Side-chain edits in a minibinder against a Shewanella regulatory protein

The target was an adhesin biosynthesis transcription regulatory family protein from Shewanella.

Target sequence: MNYLLPGSEPAERMNLIIDGTNMTSKAQIGALLEHYVNGLPAARACARYGIELSNFERAQTRLEAEAERIERIKEIDWARFGYQSQKTAPTYQLSDNNAGESA

Starting binder sequence: GDEEFVALARELVRDPGITEDQLAEVAAAIVAKADELQAIVDNPAYSAETRATAKFYQDQLDDLVHQGQLRHSRMKRERKRREQ

Co-folded model of the target and the binder:
């Protein structure tokens, strides 16, 4: 599953995700940023930064795994803190309230 | 012009005799040309027709870089296999 959208990611988001991967190669990080932040095609990014396409693809896999991990944490937090309230129907007790009502 | 550049780049990327070093040089030249075209594509001072033409050639160059990277990866794997 693709959690990252080429050309559509804010640089700050990408830097935070990259930090979580422990990647240190400036060339690889630069190629990833050009691809995800600026929309440079992967092949052109690889050629520009001297990165083998297979290495770039492995780096993308690592990056997607970190993005997925972050999304799973966010989903757990949203369920715990009520951000998924649209999926939780209110419990309607009108019938049961009426059963306890004086009418 | 750009058409002639793209035609030559295509011939070189597909040349059965190209070496890994030559392919890297061609890829660098293609990237430089694609970057030059990006300046036209991104500049609204140019007409829509001029920007579309630049984009048309840029897309072909990006496809050729991709073909070159796939070919380079195959050449590298074949070399490593022979070294085992």
């Amino acid at each position: 599953m693709n959690y990252l959208l080429p050309g559509s990611e804010p640089a700050e988001r990408m830097n935070l995700i990259i930090d979580g991967t422990n990647m240190t190669s400036k060339a690889q990080i630069g190629a990833l940023l050009e691809h995800y932040v600026n929309g440079l095609p992967a092949a052109r990014a690889c050629a520009r930064y001297g990165i083998e396409l297979s290495n770039f693809e492995r780096a993308q896999t690592r990056l997607e795994a970190e993005a997925e991990r972050i999304e799973r944490i966010k989903e757990i937090d949203w369920a715990r803190f009520g951000y998924q309230s649209q999926k939780t129907a209110p419990t309607y007790q009108l019938s049961d309230n009426n059963a306890g009502e004086s009418a | 012009g750009d058409e002639e550049f793209v035609a030559l780049a295509r011939e070189l990327v597909r040349d059965p005799g190209i070496t890994e070093d030559q392919l890297a040089e061609v890829a660098a030249a293609i990237v430089a040309k694609a970057d030059e075209l990006q300046a036209i594509v991104d500049n609204p001072a140019y007409s829509a027709e001029t920007r579309a033409t630049a984009k048309f050639y840029q897309d072909q160059l990006d496809d050729l870089v991709h073909q070159g990277q796939l070919r380079h990866s195959r050449m590298k794997r074949e070399r490593k296999r022979r070294e085992q």

All structures and binding effects described here were predicted by computation, and none was measured experimentally.

The first design, V31F/Q58W/H66L, was predicted to render the binder less potent than the starting sequence, which remained the current lead. The edits placed bulky aromatic side chains in binder helices 2 and 3 and replaced a helix 3 histidine with leucine. Neither binder could be placed reliably on the target, so no contact explained the decline.

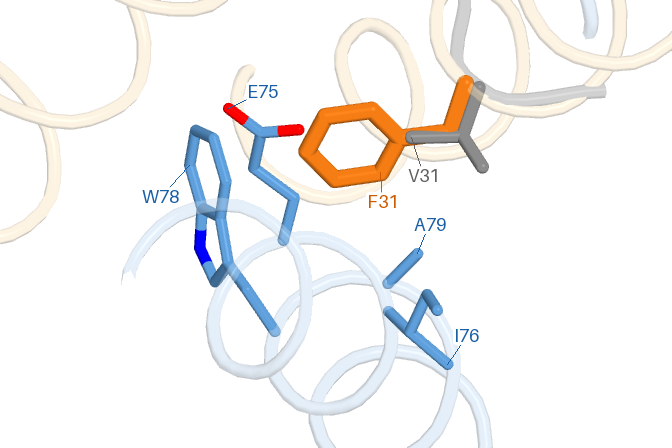
V31F near target E75, I76, W78 and A79, with the earlier binder overlaid on the variant's pose; close-ups show old side chains in gray, new ones in orange and target residues in blue. Only one of the repeated predictions is pictured each time, with dashes for its possible hydrogen bonds; some don't hold up in repeat predictions, and the text doesn't count them.

The Q58H/L70F variant was expected to bind more weakly than the current lead. Both edits introduced rings into binder helix 3, but the binding mode remained uncertain and their separate effects could not be resolved.

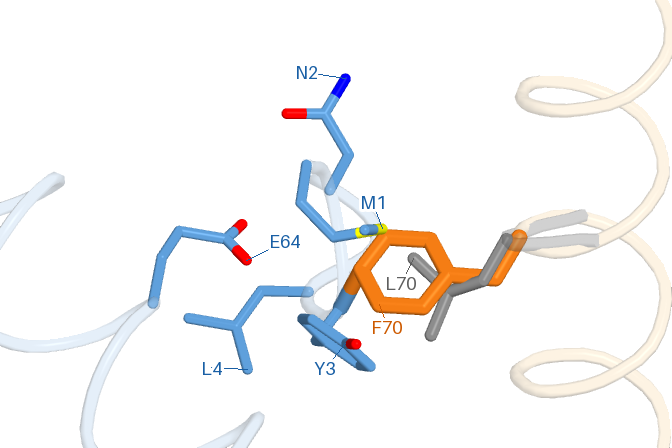
L70F near target M1, N2, Y3, L4 and E64, with the earlier binder overlaid on the variant's pose.

With V31I alone, the modelled binder appeared to bind less tightly than the current lead. The edit added a single carbon to a branched hydrophobic side chain in helix 2. Without a dependable complex for either sequence, the cost of this conservative change went unexplained.

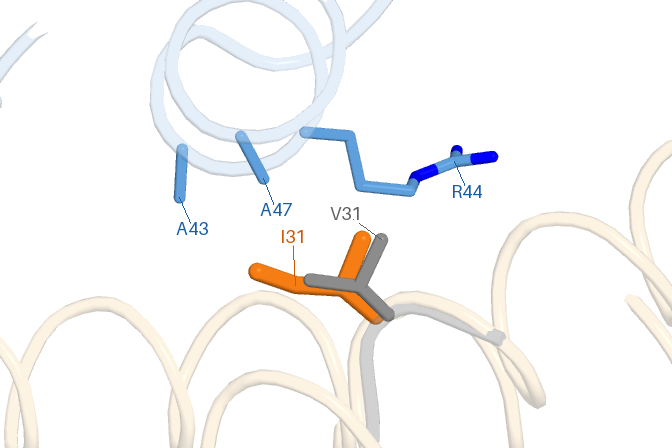
V31I near target A43, R44 and A47, with the earlier binder overlaid on the variant's pose.

Benchmarked against the current lead, A34G/H72F/K76F ranked lower for predicted binding. Glycine in helix 2 could have weakened that helix, and the two phenylalanines made helix 3 more hydrophobic. The binder still had no well-defined position on the target, leaving the cause open.

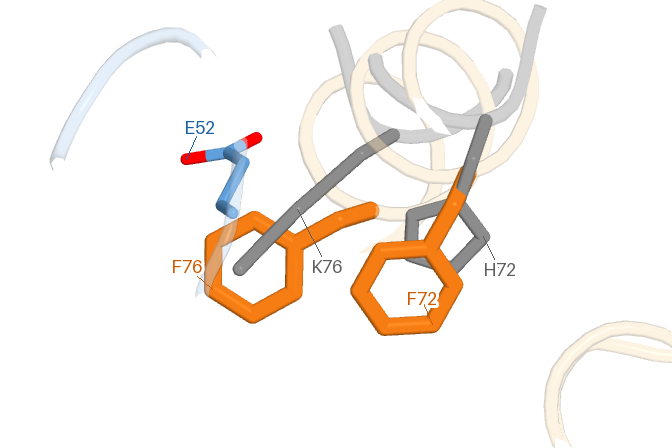
H72F and K76F, shown with target E52.

With A27G/A34D, the predicted hold on the target loosened, and the starting sequence remained the current lead. Two helix-favoring alanines in helix 2 gave way to residues less suited to a helix. Reduced helix stability was a possible cause, although there were no trustworthy contacts to examine.

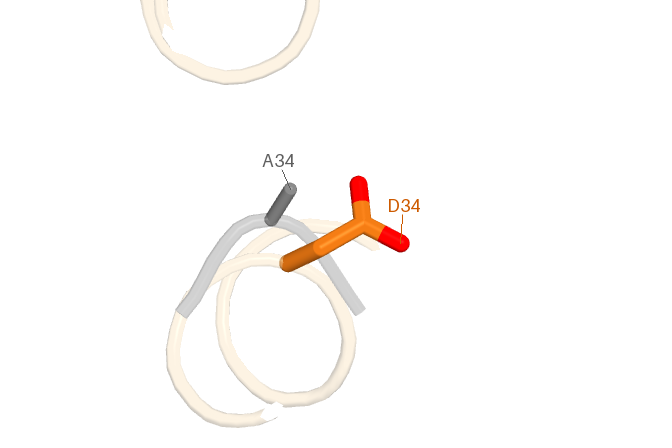
A34D, with the earlier binder overlaid on the variant's pose and no target residue close enough to draw.

The S73E/K76H variant showed improved predicted binding and became the current lead. With these helix 3 edits, the binder took up a well-defined position. Binder E73 lay against target E52 and L53 and formed hydrogen bonds to the backbone of L53 and S54 and to the S54 side chain, whereas binder H76 made no lasting contact. Glutamate reaches farther than serine and is a strong hydrogen-bond acceptor, which plausibly outweighed repulsion from target E52. The contacts pointed to S73E, although the two edits were not tested separately.

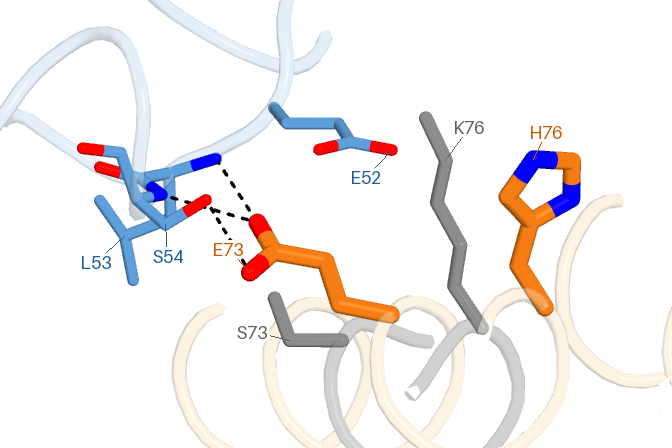
S73E and K76H, shown with target E52, L53 and S54.

L37F was predicted to make the binder less potent than the current lead and was not retained. Binder L37, in helix 2, had no persistent contact with the target, yet phenylalanine there left the whole binding mode uncertain. Direct contacts did not explain this, though the larger ring may have disturbed packing within the binder.

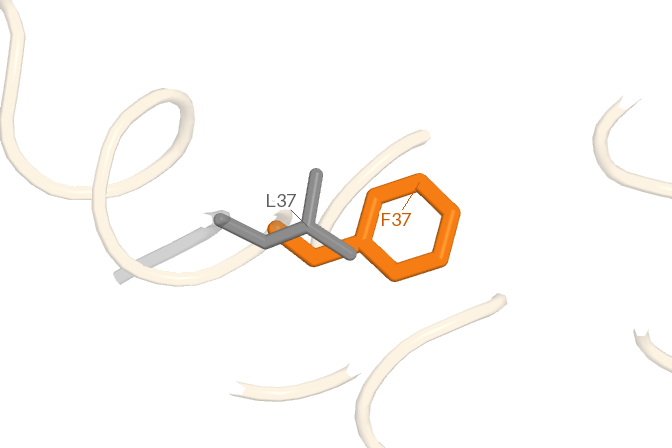
L37F, with no target residue close enough to draw.

The L70R variant was expected to bind more tightly than the current lead, and replaced it. In helix 3, binder L70 had rested against target L53, whereas arginine formed a salt bridge with target E57. A long, positively charged side chain apparently suited this spot, where a hydrophobic target residue adjoined an acidic one. Elsewhere, binder V31 gained contact with target R44, and binder E73 ceased to pack against target E52.

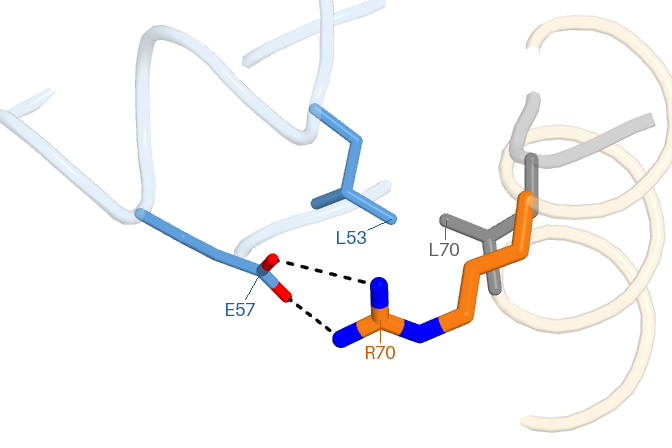
L70R, shown with target L53 and E57.

With V65L, the modelled binder appeared to bind more tightly than the current lead, and the edit was carried forward. Valine at this helix 3 position had only grazed target A43, while the longer leucine packed against both A43 and R44, suggesting that it filled the space better. Binder E73 regained its packing against target E52, although binder V31 lost its packing against target R44 and A47.

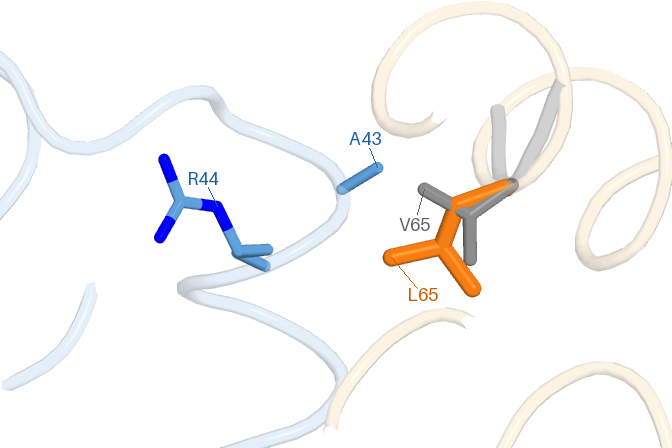
V65L, shown with target A43 and R44.

Set against the current lead, H66S ranked about equally for predicted binding and was not adopted. Binder H66, in helix 3, had leaned on target L53, whereas serine only brushed A43 and L53. Binder E73 also lost its packing against target L53. The similar outcome suggested that the histidine ring contributed little on balance.

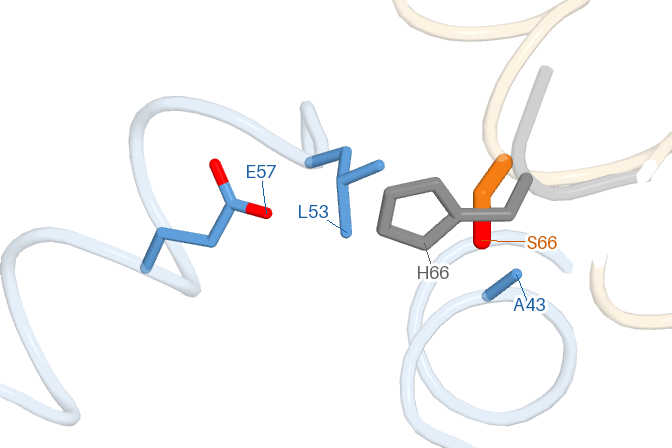
H66S, shown with target A43, L53 and E57.

With L65N, the predicted hold on the target loosened greatly relative to the current lead. Asparagine kept contact with target A43 and added a hydrogen bond to its backbone, but lost the packing that leucine had made against R44. Binder R70 also lost the contact it made with target L53 in the current lead. The new hydrogen bond probably could not repay the lost packing and the cost of withdrawing a polar amide from water.

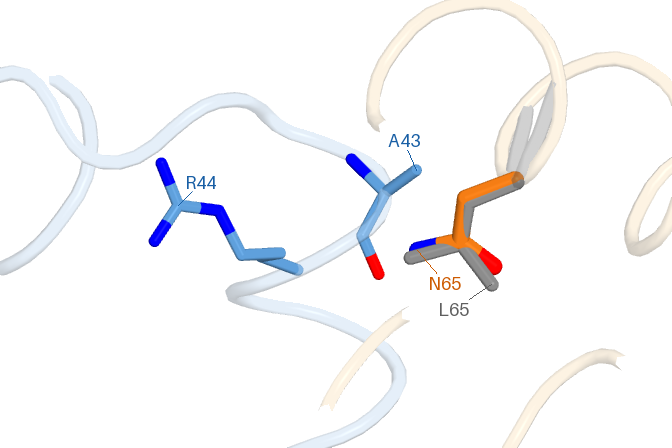
L65N, shown with target A43 and R44.

The V31H/D35W/H76K variant showed improved predicted binding and became the current lead. In helix 2, binder V31 had made only marginal contact with target A47, whereas histidine lay against R44, A47 and R48. Binder D35 had formed salt bridges with target R44 and R48, and tryptophan exchanged these for packing against L40 and both arginines. In helix 3, restoring K76 gave a salt bridge with target E52 where histidine had made no stable contact. Flat rings can cover both the aliphatic stem and the planar head of an arginine, which may have helped, but no single edit could be credited.

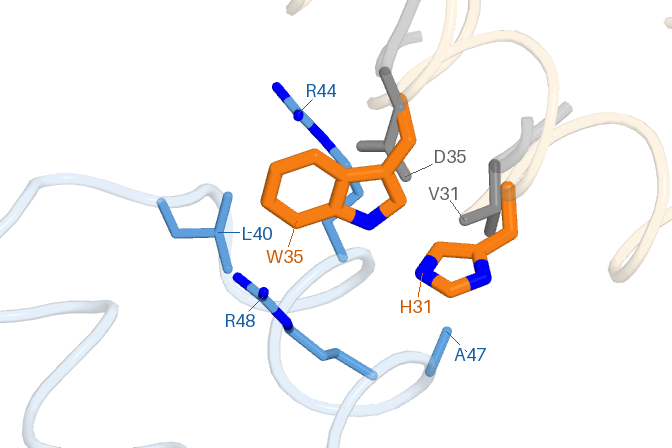
V31H and D35W, shown with target L40, R44, A47 and R48.

H66I/E73I was predicted to render the binder far less potent than the current lead, and the variant had no reliable placement. Binder H66 had contacted target A43 and L53, while E73 had supplied hydrogen bonds to target L53 and S54 that an isoleucine side chain cannot form. The earlier tolerance of H66S made E73I the likelier cause, though a branched isoleucine at position 66 could have carried its own penalty.

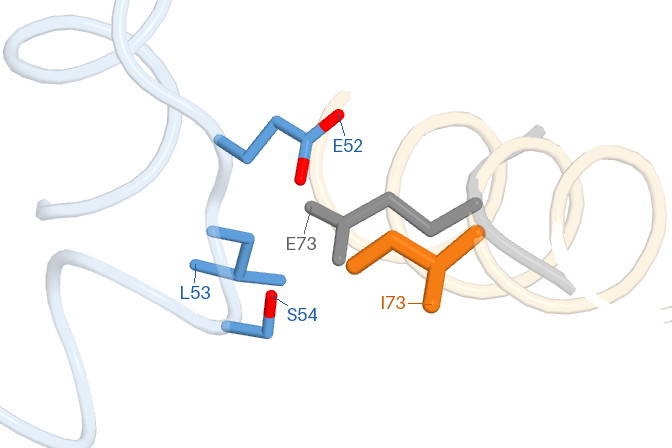
E73I near target E52, L53 and S54, with the variant overlaid on the earlier design's pose.

The D62M/Q69R/E73V variant was expected to bind far more weakly than the current lead, and its binding mode was unresolved. Binder D62 had formed a salt bridge with target R44 and contacted P41. Binder Q69 had hydrogen-bonded to the backbone of target A43 while lying against A43 and L53. The edits removed two carboxylates from helix 3, including that of E73, and added positive charge facing a target helix that already carried arginines. Any of these changes could have contributed.

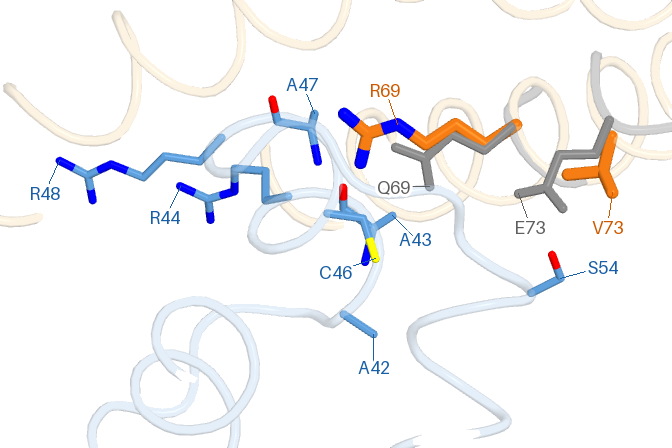
Q69R and E73V near target A43, R44, C46, A47 and S54, with the variant overlaid on the earlier design's pose.

With Q58E/D62Q/E73T, the modelled binder appeared to bind much less tightly than the current lead and lost its defined position. In helix 3, binder Q58 had rested against target R44, which also paired with binder D62. Glutamine at position 62 lacked the charge for that salt bridge, and threonine at 73 was probably too short to reproduce the glutamate's hydrogen bonds. A new acid at position 58 did not rescue the combination.

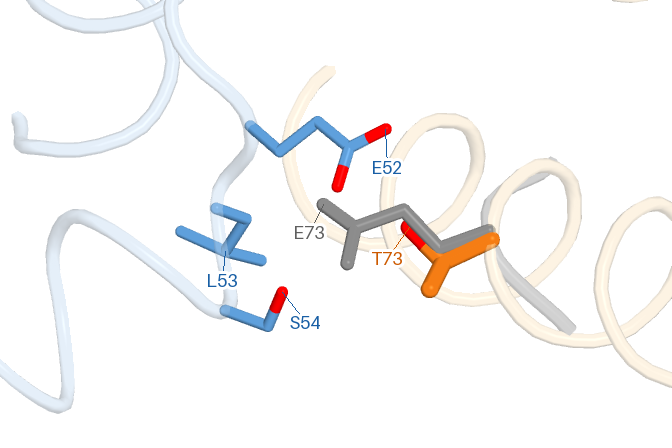
E73T near target E52, L53 and S54, with the variant overlaid on the earlier design's pose.

Benchmarked against the current lead, D62L alone ranked far lower for predicted binding, and no dependable complex emerged. Aspartate had packed against target P41 and R44 and paired with the arginine's charge. Leucine has a similar branched shape but is uncharged, so this isolated edit suggested that the salt bridge was central to the interface.

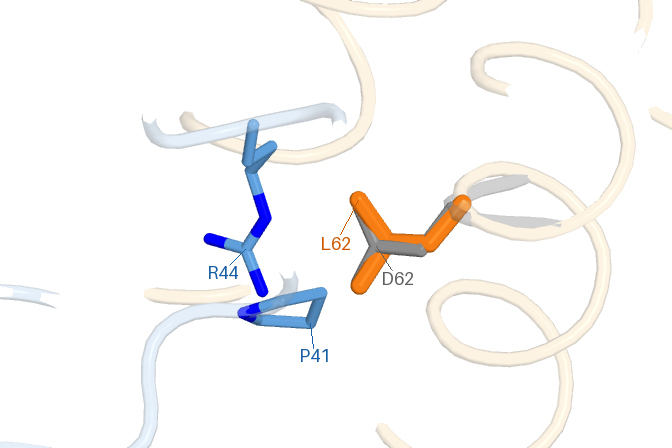
D62L near target P41 and R44, with the variant overlaid on the earlier design's pose.

With Q38K/E73Q/K76R, the predicted hold loosened sharply relative to the current lead, and the placement became uncertain. Binder Q38, in helix 2, had hydrogen-bonded to target R44, which a lysine would tend to repel. E73Q kept the side chain's length but removed its charge, probably weakening the hydrogen bonds to target L53 and S54. K76R preserved the positive charge that had paired with target E52 and seemed the mildest edit, although none was isolated.

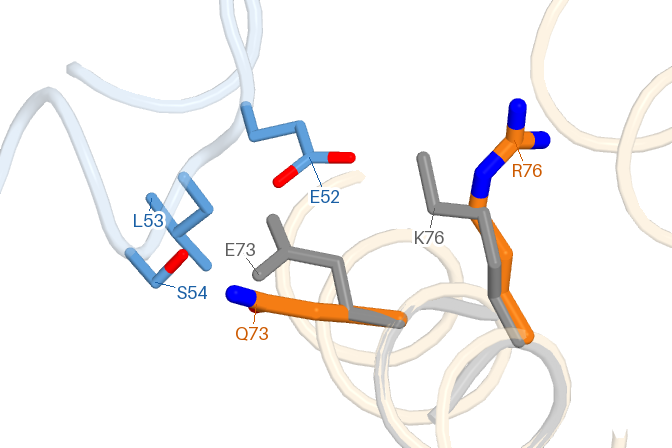
E73Q and K76R near target E52, L53 and S54, with the variant overlaid on the earlier design's pose.

The A34R/H66N variant showed greatly reduced predicted binding compared with the current lead and could not be positioned with confidence. The small binder A34, in helix 2, had sat against target R44, so arginine there may have brought both crowding and charge repulsion. H66N also replaced a ring that had contacted target A43 and L53, and its share of the loss was unknown.

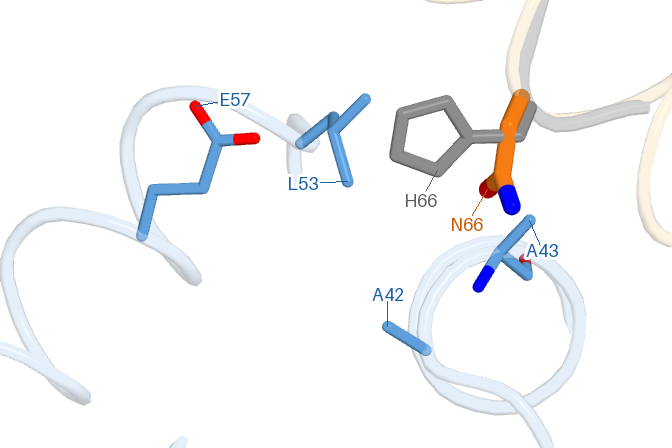
H66N near target A42, A43, L53 and E57, with the variant overlaid on the earlier design's pose.

K76G was predicted to leave the binder about as potent as the current lead and was not adopted. Glycine gave up the salt bridge with target E52 and made no lasting contact in its place. That ion pair, at one end of the interface, therefore seemed to add little, as is common for salt bridges exposed to water.

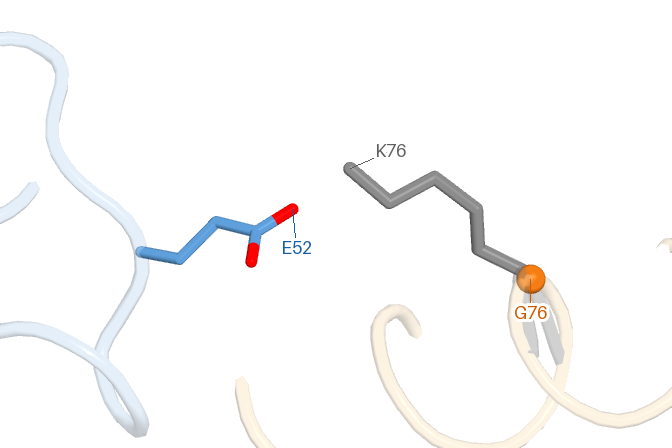
K76G, shown with target E52.

The best design overall was V31H/D35W/V65L/L70R/S73E, with position 76 returned to its starting lysine. It ranked far above the starting binder for predicted binding, and its interface was modelled with confidence.

Final binder sequence: GDEEFVALARELVRDPGITEDQLAEVAAAIHAKAWELQAIVDNPAYSAETRATAKFYQDQLDDLLHQGQRRHERMKRERKRREQ

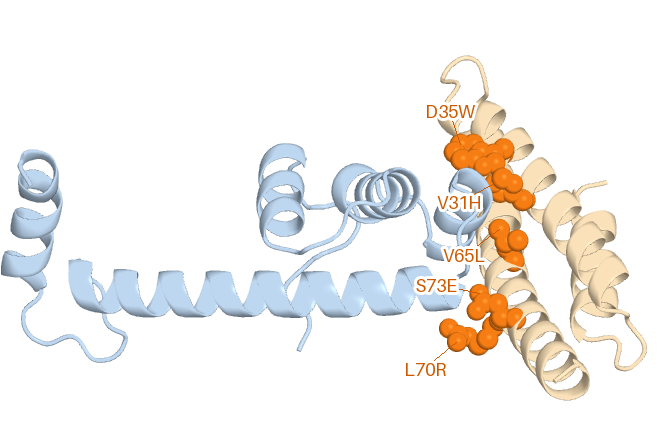
The final complex, with the target in pale blue, the binder in pale orange and side chains that differ from the start as orange spheres.

Taken together, the predictions favored a binder that surrounded target R44 from helices 2 and 3 and hydrogen-bonded to target L53 and S54. Single edits gave the clearest support for aspartate at binder position 62 to pair with target R44, a hydrophobic leucine at 65 to pack against target A43 and R44, and arginine at 70 to reach target E57. Glutamate at binder position 73 was also favored despite the nearby target E52. Every design that replaced it fared far worse, although each carried other edits.

On less direct evidence, the predictions favored rings at binder positions 31 and 35 over target R44 and R48, a small alanine at 34, and hydrogen-bonding glutamines at 38 and 69. Binder positions 66 and 76 seemed less demanding, tolerating serine and glycine respectively. The predictions disfavored removing the charge at binder position 62 or 73, a polar amide at 65 and phenylalanine at 37, as well as combinations that put positive charge at 34, 38 or 69, facing the target helix that carried R44.